# Varying a nanobody against ribosomal protein bL9

The target is large ribosomal subunit protein bL9 from Actinomycetota: MQVILKQDVEKIGSRGEIVDVSRGYVRNFLVPRGLAEVATAAKMEEARREIQEAEERDRRMAERAGEVAATLNKSVITIEARTGEDERIFGSITPANIAQAIERARGIRLDRRRVKLDEPIRTLGTHQVPVQVHGEIEASVKVIVVPKL

The starting binder is a nanobody (VHH): QVQLQESGGGLVQAGGSLRLSCAASERARSYKVVGWFRQGPGKEREFAAAIFWRVPFTYYADSVKGRFTISRDNDKNTVYLQMNSLKPDDTAVYYCAAFNPGPGKVNDGKGVDGYWGQGTQVTVSS

Backbone model:
Amino acid sequence: MQVILKQDVEKIGSRGEIVDVSRGYVRNFLVPRGLAEVATAAKMEEARREIQEAEERDRRMAERAGEVAATLNKSVITIEARTGEDERIFGSITPANIAQAIERARGIRLDRRRVKLDEPIRTLGTHQVPVQVHGEIEASVKVIVVPKL
Amino acid sequence: QVQLQESGGGLVQAGGSLRLSCAASERARSYKVVGWFRQGPGKEREFAAAIFWRVPFTYYADSVKGRFTISRDNDKNTVYLQMNSLKPDDTAVYYCAAFNPGPGKVNDGKGVDGYWGQGTQVTVSS
């Protein structure tokens, strides 16, 4: 049975693809969850148009990602933290804190999961922070943790 | 008014040393830090080093760490940059700036919101 996916479905296909799947899978899983619809000629044309539009949006995001990465690679941002002993800070600096600081400093909105820290930052000073901008495009932001007075 | 005046620039051979000074007005103390930034030929202005007035904390760009030392004399409202092991790539106009670091504030030469000196030329010959 041919159906048009309305969303990305893991191991089946991407939004707007026409896939051939079992009738039981369509009836019991895909359609009840709004993940697919039965392919008519009109629905197939609509699905094809949605694929083309999604591909265009992703291409624009990828183009913008290069500019974002270049900006981030040159960026030096500061984050204030209360200081404990031996250059350590109270608490830690998390991926969420860094994503928020990037947005405040550069107006670049990033999901915290794209900030790739192995461990939260717990010390003052300079830290190089990897950021996955989009797809395979990565950047490294210099974050300087300074004392909060 | 906030005023910053750099001095100590000049011509030096590679491997040599220079000491820059940044004389700050009393109003500059309203900012938390004084930093040194530099702009080489055909390059964007970049951060080099900064020091806090009130706490013994300094921080450096990777390109100068270990070679440059920032220091201050609070009684004279003066900040110094000792530059050792100079390389031709260190050739630049060096600016001091008074600014406040903070959450999400930029510390590169384009985004610092503060007051800037006029700059002093450092030229390192091979």

Residues are numbered sequentially along each chain, without an antibody numbering scheme. All structures and binding effects described here come from computation, not from experiments.

The site includes the target's V76–E80 and K142–P147 strands, the nearby L124 and L149, and a helix carrying A101, R104, A105 and R106. The binder's CDR2 rests on the nonpolar residues around target V146, while CDR3 meets target V76, T78 and R106. Binder K32 in CDR1 and E44 and D62 in the framework form salt bridges with target E80, K74 and K142, respectively.

Each variant is built on and compared with the reference, the best design so far.

## 1. F57→Y, Y59→K, G104→R

In CDR2, F57 packs against target L124, V146 and P147, and Y59 against target I144 and V146. G104 in CDR3 grazes the target helix.

Predicted binding is far weaker, and the reference stays. No reliable pose emerges, so any explanation is tentative. Lysine may cover the nonpolar strand poorly, and arginine at 104 would bring positive charge toward the helix's own arginines.

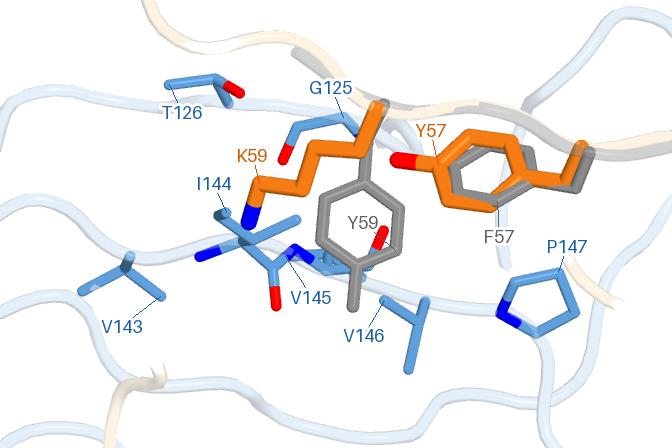
F57→Y and Y59→K near target I144, V146 and P147, overlaid on the earlier pose, with old side chains gray, new ones orange and target residues blue. Only one of the repeated predictions is pictured each time, with dashes for its possible hydrogen bonds; some don't hold up in repeat predictions, and the text doesn't count them.

## 2. K105→T, V106→D

Both positions lie in CDR3. K105 has no lasting contact, and V106 only brushes target V76.

The result is a predicted gain, and this variant becomes the reference. D106 packs against target V76 and hydrogen-bonds to the backbone and side chain of target T78, while T105 stays free. Binder P103 gains contact with target A105, although the salt bridges from binder E44 and D108 disappear. Aspartate plausibly anchors the loop through polar bonds that valine cannot make, but removing the lysine may also help.

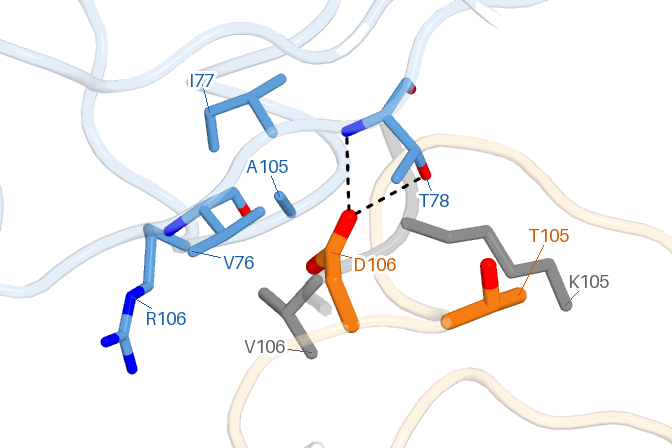
V106→D and K105→T beside target V76, T78 and R106.

## 3. P101→V, N107→L, K110→P

Within CDR3, P101 rests on target E80 and V146. N107 touches target S75, V76 and R106 and hydrogen-bonds to the V76 backbone. K110 has no steady partner.

Computed binding goes down, so none of these changes is kept. V101 packs on target T78 and V146, L107 lies against target V76 and T78, and P110 skims target R106. Binder D106 loses its bond to the target T78 backbone and turns toward S75. Losing proline's rigidity at 101 could be responsible, though the changes cannot be separated.

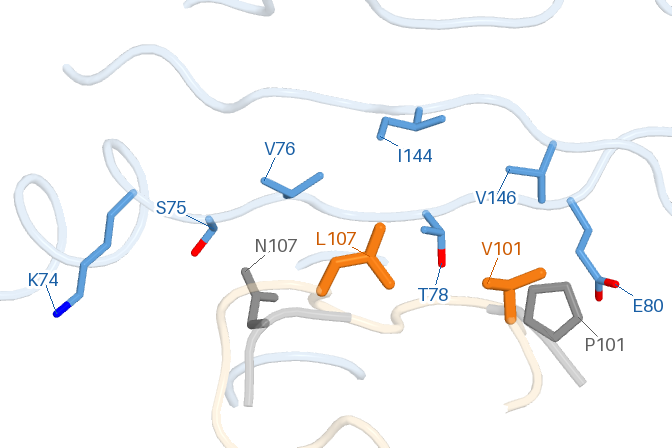
N107→L and P101→V with target V76, T78, E80 and V146.

## 4. F52→W, T105→I, D106→R

F52 in CDR2 sits against target V146, P147 and L149. T105 has no stable contact, and D106 bonds to target T78.

The calculation strongly disfavors this variant, leaving the reference in place. It yields no trustworthy pose. Tryptophan may be too large for the space phenylalanine fills, and arginine reverses the charge at 106 close to the target's R106.

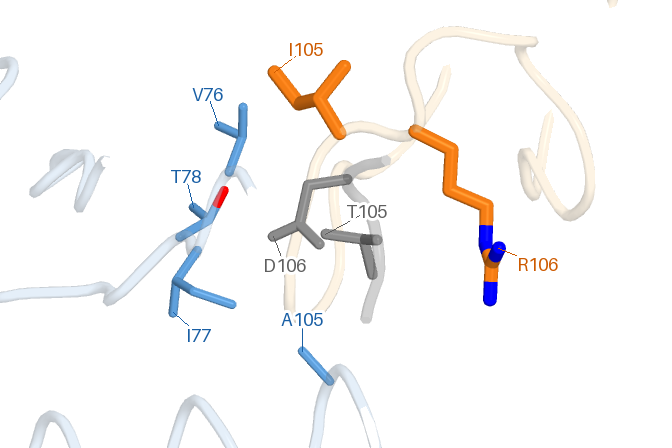
D106→R and T105→I near target V76, T78 and A105.

## 5. F52→Y, Y59→D

Both original rings touch target V146, with F52 also reaching target P147 and L149, and Y59 reaching target I144.

A large predicted loss follows, and both changes are dropped. The binder cannot be placed with confidence. Both substitutions make a nonpolar contact surface more polar, and aspartate also removes a ring, which probably suits this patch badly.

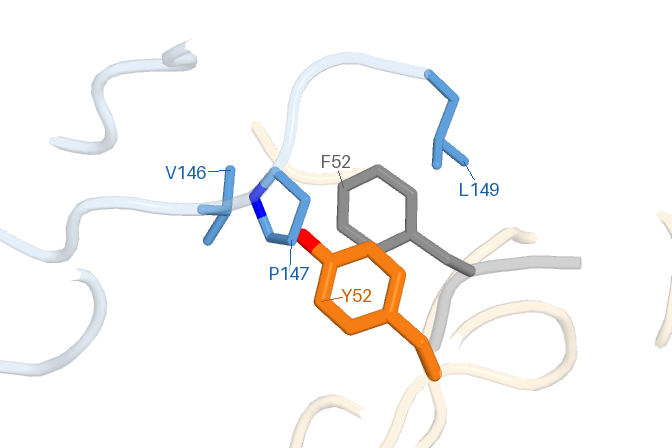
F52→Y beside target V146, P147 and L149.

## 6. F52→L, T105→V, D106→Y

F52 spans target V146, P147 and L149, T105 is unengaged, and D106 holds target V76 and T78.

This combination is expected to reduce affinity sharply and is set aside. L52 retains only target P147, and binder Y59 loses target V146. Y106 moves to target T71, K74 and R106, while the V105 backbone bonds to target V76 and R106. These new contacts apparently cannot offset thinner CDR2 packing and the loss of aspartate's bonds.

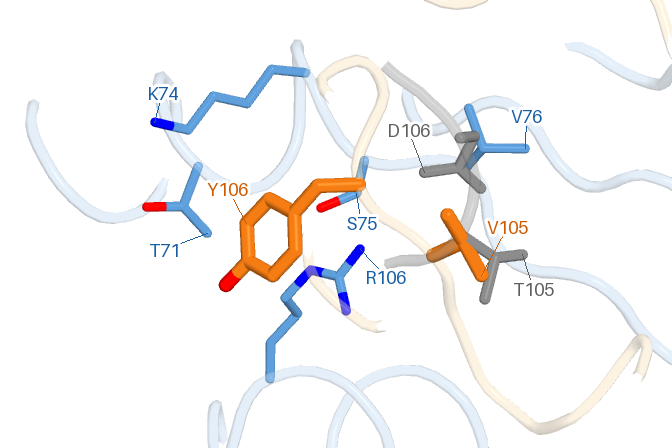
D106→Y and T105→V with target T71, K74, V76 and R106, the old binder overlaid on the new pose.

## 7. P101→V, D106→T, N107→L

P101 contacts target E80 and V146, D106 bonds to target T78, and N107 bonds to the target V76 backbone.

Computed binding falls steeply, and the reference is unchanged. V101 keeps only target V146, L107 again covers target V76 and T78, and T106 makes just glancing contact. Binder P103 leaves the helix. Variant 3 shares the valine and leucine and loses less, which points toward the missing aspartate, although the variants also differ at 110.

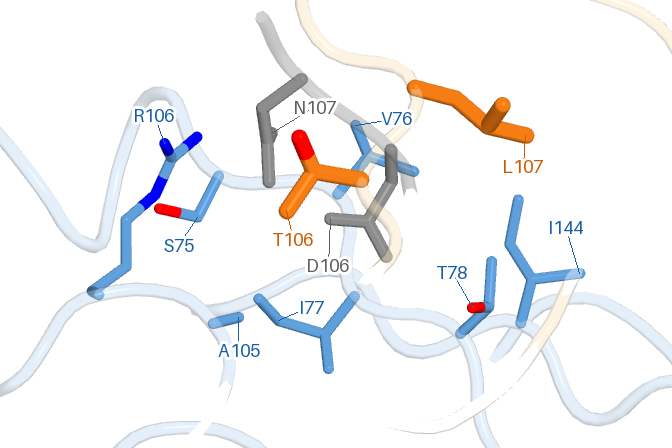
N107→L and D106→T near target V76, T78 and R106.

## 8. F52→W, G104→V, D106→N

F52 packs on target V146, P147 and L149, G104 lies lightly against target A105, and D106 bonds to target T78.

Predicted binding is much weaker, so nothing carries forward. With no dependable pose, the cause is uncertain. Larger side chains at 52 and 104 could crowd the interface, and asparagine lacks aspartate's charge.

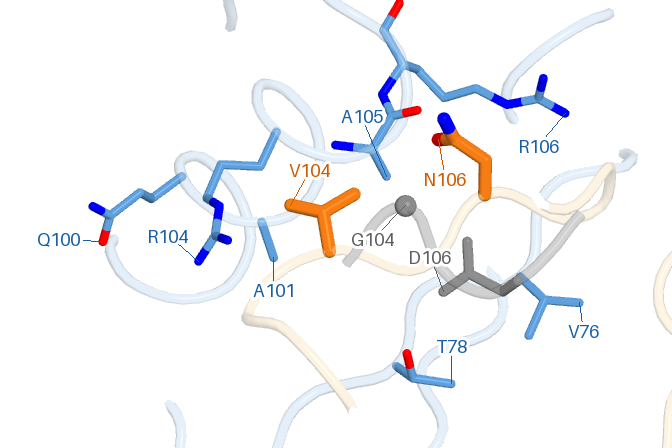
D106→N and G104→V near target T78, A105 and R106, overlaid on the earlier pose.

## 9. Y59→N, P101→V, G102→T

Y59 covers target I144 and V146, P101 touches target E80 and V146, and G102 in CDR3 grazes target T78.

The variant is heavily disfavored by the calculation and is discarded. Again there is no credible pose. Replacing both the tyrosine and the proline may weaken the packing around target V146.

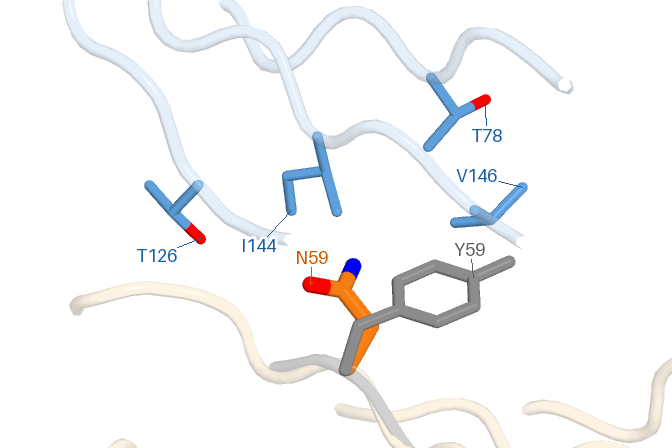
Y59→N near target I144 and V146, overlaid on the earlier pose.

## 10. G102→S, N107→L, D108→N

G102 makes faint contact with target T78, and N107 touches target S75, V76 and R106. Its CDR3 neighbor D108 has no steady partner.

Computed binding goes up, and all three changes enter the reference. L107 packs on target V76 and T78 while bonding to V76 backbone to backbone. N108 bonds to the target K74 backbone and, through its own backbone, to target R106. S102 just brushes target E80.

The loop also resettles. Binder P103 releases the helix, G104 bonds to the backbone of target A105, and D106 now forms a salt bridge with target R106. The bridge from binder E44 to target K74 returns. Leucine plausibly suits the strand's nonpolar face, but it also appears in two losing variants, both with V101, so its effect may depend on its neighbors.

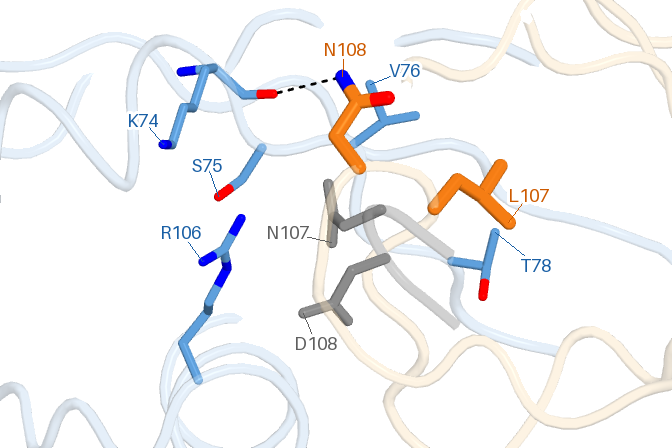
N107→L and D108→N with target K74, V76, T78 and R106.

## 11. Y59→W, G104→R, D106→E

Y59 packs on target I144 and V146, and G104 bonds to the target A105 backbone. D106 contacts target S75, V76 and I77 and pairs with target R106.

The predicted loss is large, and the reference stands. W59 keeps the same partners. E106 keeps the salt bridge but loses target I77 and the hydrogen bond to S75. Binder R104 lies against the target's R104 without the bond to A105, and binder T105 loses a bond to target T78. Crowding and like charges at the helix may be displacing the loop.

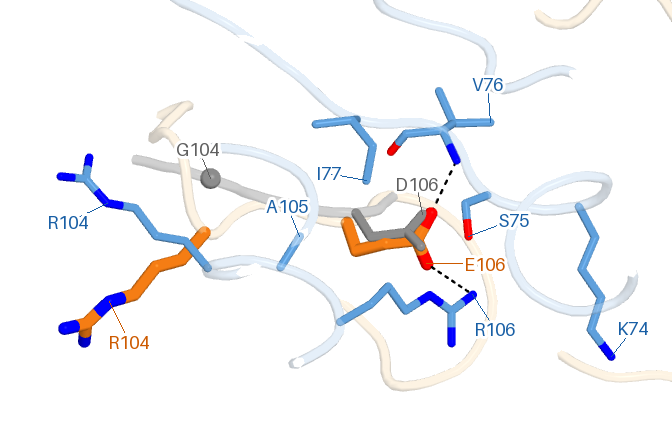
D106→E and G104→R beside target S75, I77, R104 and R106.

## 12. K32→R, P101→L, S102→G

K32 pairs with target E80 and packs on target L149. P101 rests on target V146, and S102 skims target E80.

These changes are expected to reduce affinity and are not retained. R32 reproduces lysine's contacts, G102 touches little, and L101 adds target T78, but binder F57 loses target V146. The contacts explain little, though once more a variant lacking P101 fares worse.

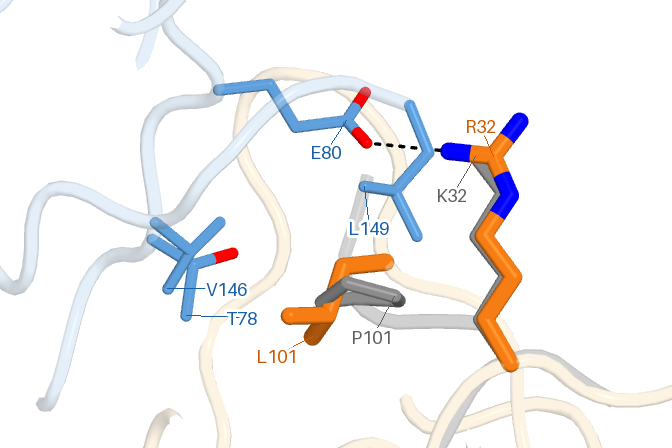
P101→L and K32→R with target T78, E80, V146 and L149.

## 13. V55→R, P103→S, K110→P

V55 in CDR2 packs on target L149. P103 has only slight contact with target R104, and K110 has no lasting contact.

The calculation favors this variant, which becomes the reference. R55 keeps target L149, adds P147 and hydrogen-bonds to the target G84 backbone. S103 bonds to the target E80 backbone, and P110 only grazes target R106. Arginine's long chain seems suited to lying across a nonpolar surface while its tip reaches a polar partner, and serine offers a hydroxyl that proline lacks. Neither is tested alone.

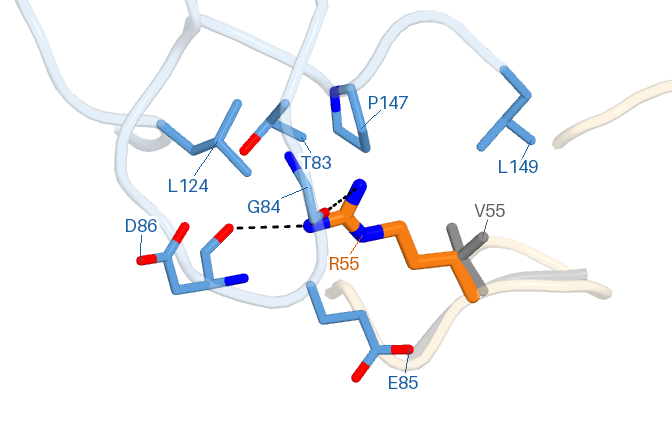
V55→R with target G84, P147 and L149.

## 14. R55→Y, S103→W, G104→Y

R55 reaches target G84, P147 and L149, and S103 bonds to the target E80 backbone. G104 makes backbone bonds with target T78 and A105.

Computed binding drops a long way, so the reference is retained. Y55 touches only target L149. W103 packs on target I79 and I93, and Y104 on target Q100, A101 and R104. The bonds to target G84, E80 and A105 vanish, and binder F57 loses target V146. The added aromatic packing apparently does not repay these losses.

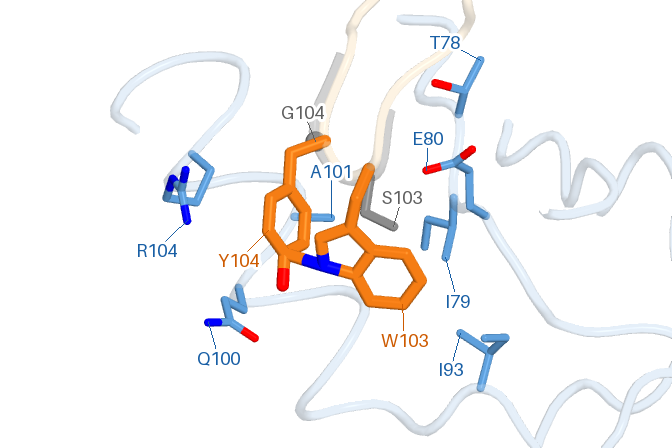
G104→Y and S103→W among target I79, I93, Q100, A101 and R104.

## 15. S103→N, T105→Y, D106→T

S103 bonds to the target E80 backbone, and T105 pairs backbone to backbone with target T78. D106 engages target S75, V76, I77 and R106.

Predicted binding is far weaker, and the changes are left behind. The pose shifts, and none of the new residues finds a steady contact. Binder G104 also loses target A105. Altering several strand-binding residues together probably unseats CDR3.

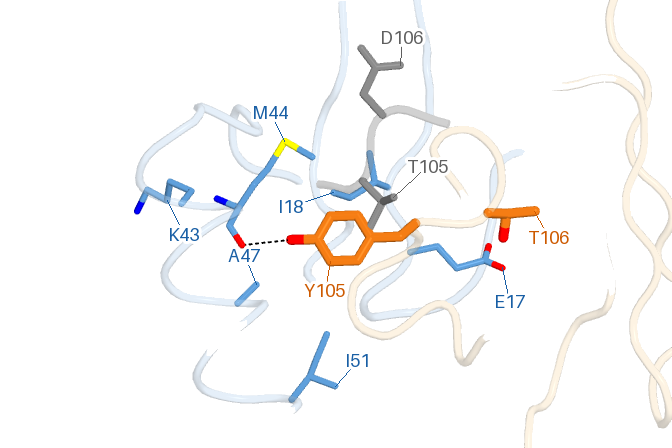
D106→T and T105→Y with target E17, I18, K43 and M44, the old binder overlaid on the new pose.

## 16. S102→T, D106→N, G109→D

The S102 backbone bonds to target T78. D106 bonds to target S75 and V76 and forms the salt bridge with target R106, which G109 in CDR3 barely reaches.

The outcome is a predicted loss, and the reference holds. T102 preserves the backbone bond, and D109 finds no partner. N106 still bonds to the target V76 backbone but loses the salt bridge, the S75 hydrogen bond and the I77 contact. Asparagine is close to aspartate in shape, so the missing charge is a likely contributor.

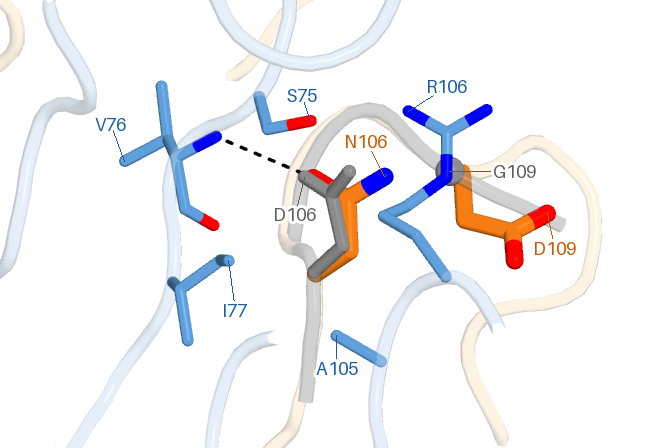
D106→N and G109→D near target S75, V76, I77 and R106.

## The resulting design

The best design overall is variant 13: QVQLQESGGGLVQAGGSLRLSCAASERARSYKVVGWFRQGPGKEREFAAAIFWRRPFTYYADSVKGRFTISRDNDKNTVYLQMNSLKPDDTAVYYCAAFNPSSGTDLNGPGVDGYWGQGTQVTVSS

It carries V55→R, G102→S, P103→S, K105→T, V106→D, N107→L, D108→N and K110→P. Its predicted binding is far stronger than that of the starting nanobody, and its interface is modelled with confidence.

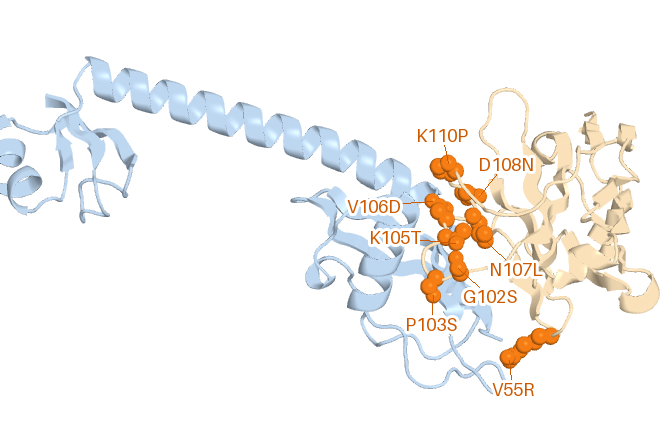
The whole final complex, with the target pale blue, the binder pale orange and side chains that differ from the start shown as orange spheres.

## What this target wants from a binder

Every variant combines changes, so preferences at single positions are inferences.

Over the target's L124, I144, V146, P147 and L149, the predictions favor close nonpolar packing by binder F52, F57, Y59 and P101. Every variant altering one of these fares worse, even with a similar replacement. At the patch's edge, binder R55 combines packing with a bond to the target G84 backbone.

Along target K74–E80, the predictions favor a CDR3 that hydrogen-bonds closely to the strand. This means small residues at binder 102–105, including glycine at 104 beside the helix, then leucine at 107 over target V76 and T78, and asparagine at 108. Position 106 is best served by aspartate, whose short acidic side chain reaches both target S75 and R106. Around the rim, binder K32 and E44 complement target E80 and K74.

The calculations argue against polar or charged replacements at binder 52 and 59, bulky side chains at 103–105, and lengthening, neutralizing or reversing the acid at 106. Extra packing is not favored when it comes at the cost of the loop's hydrogen bonds.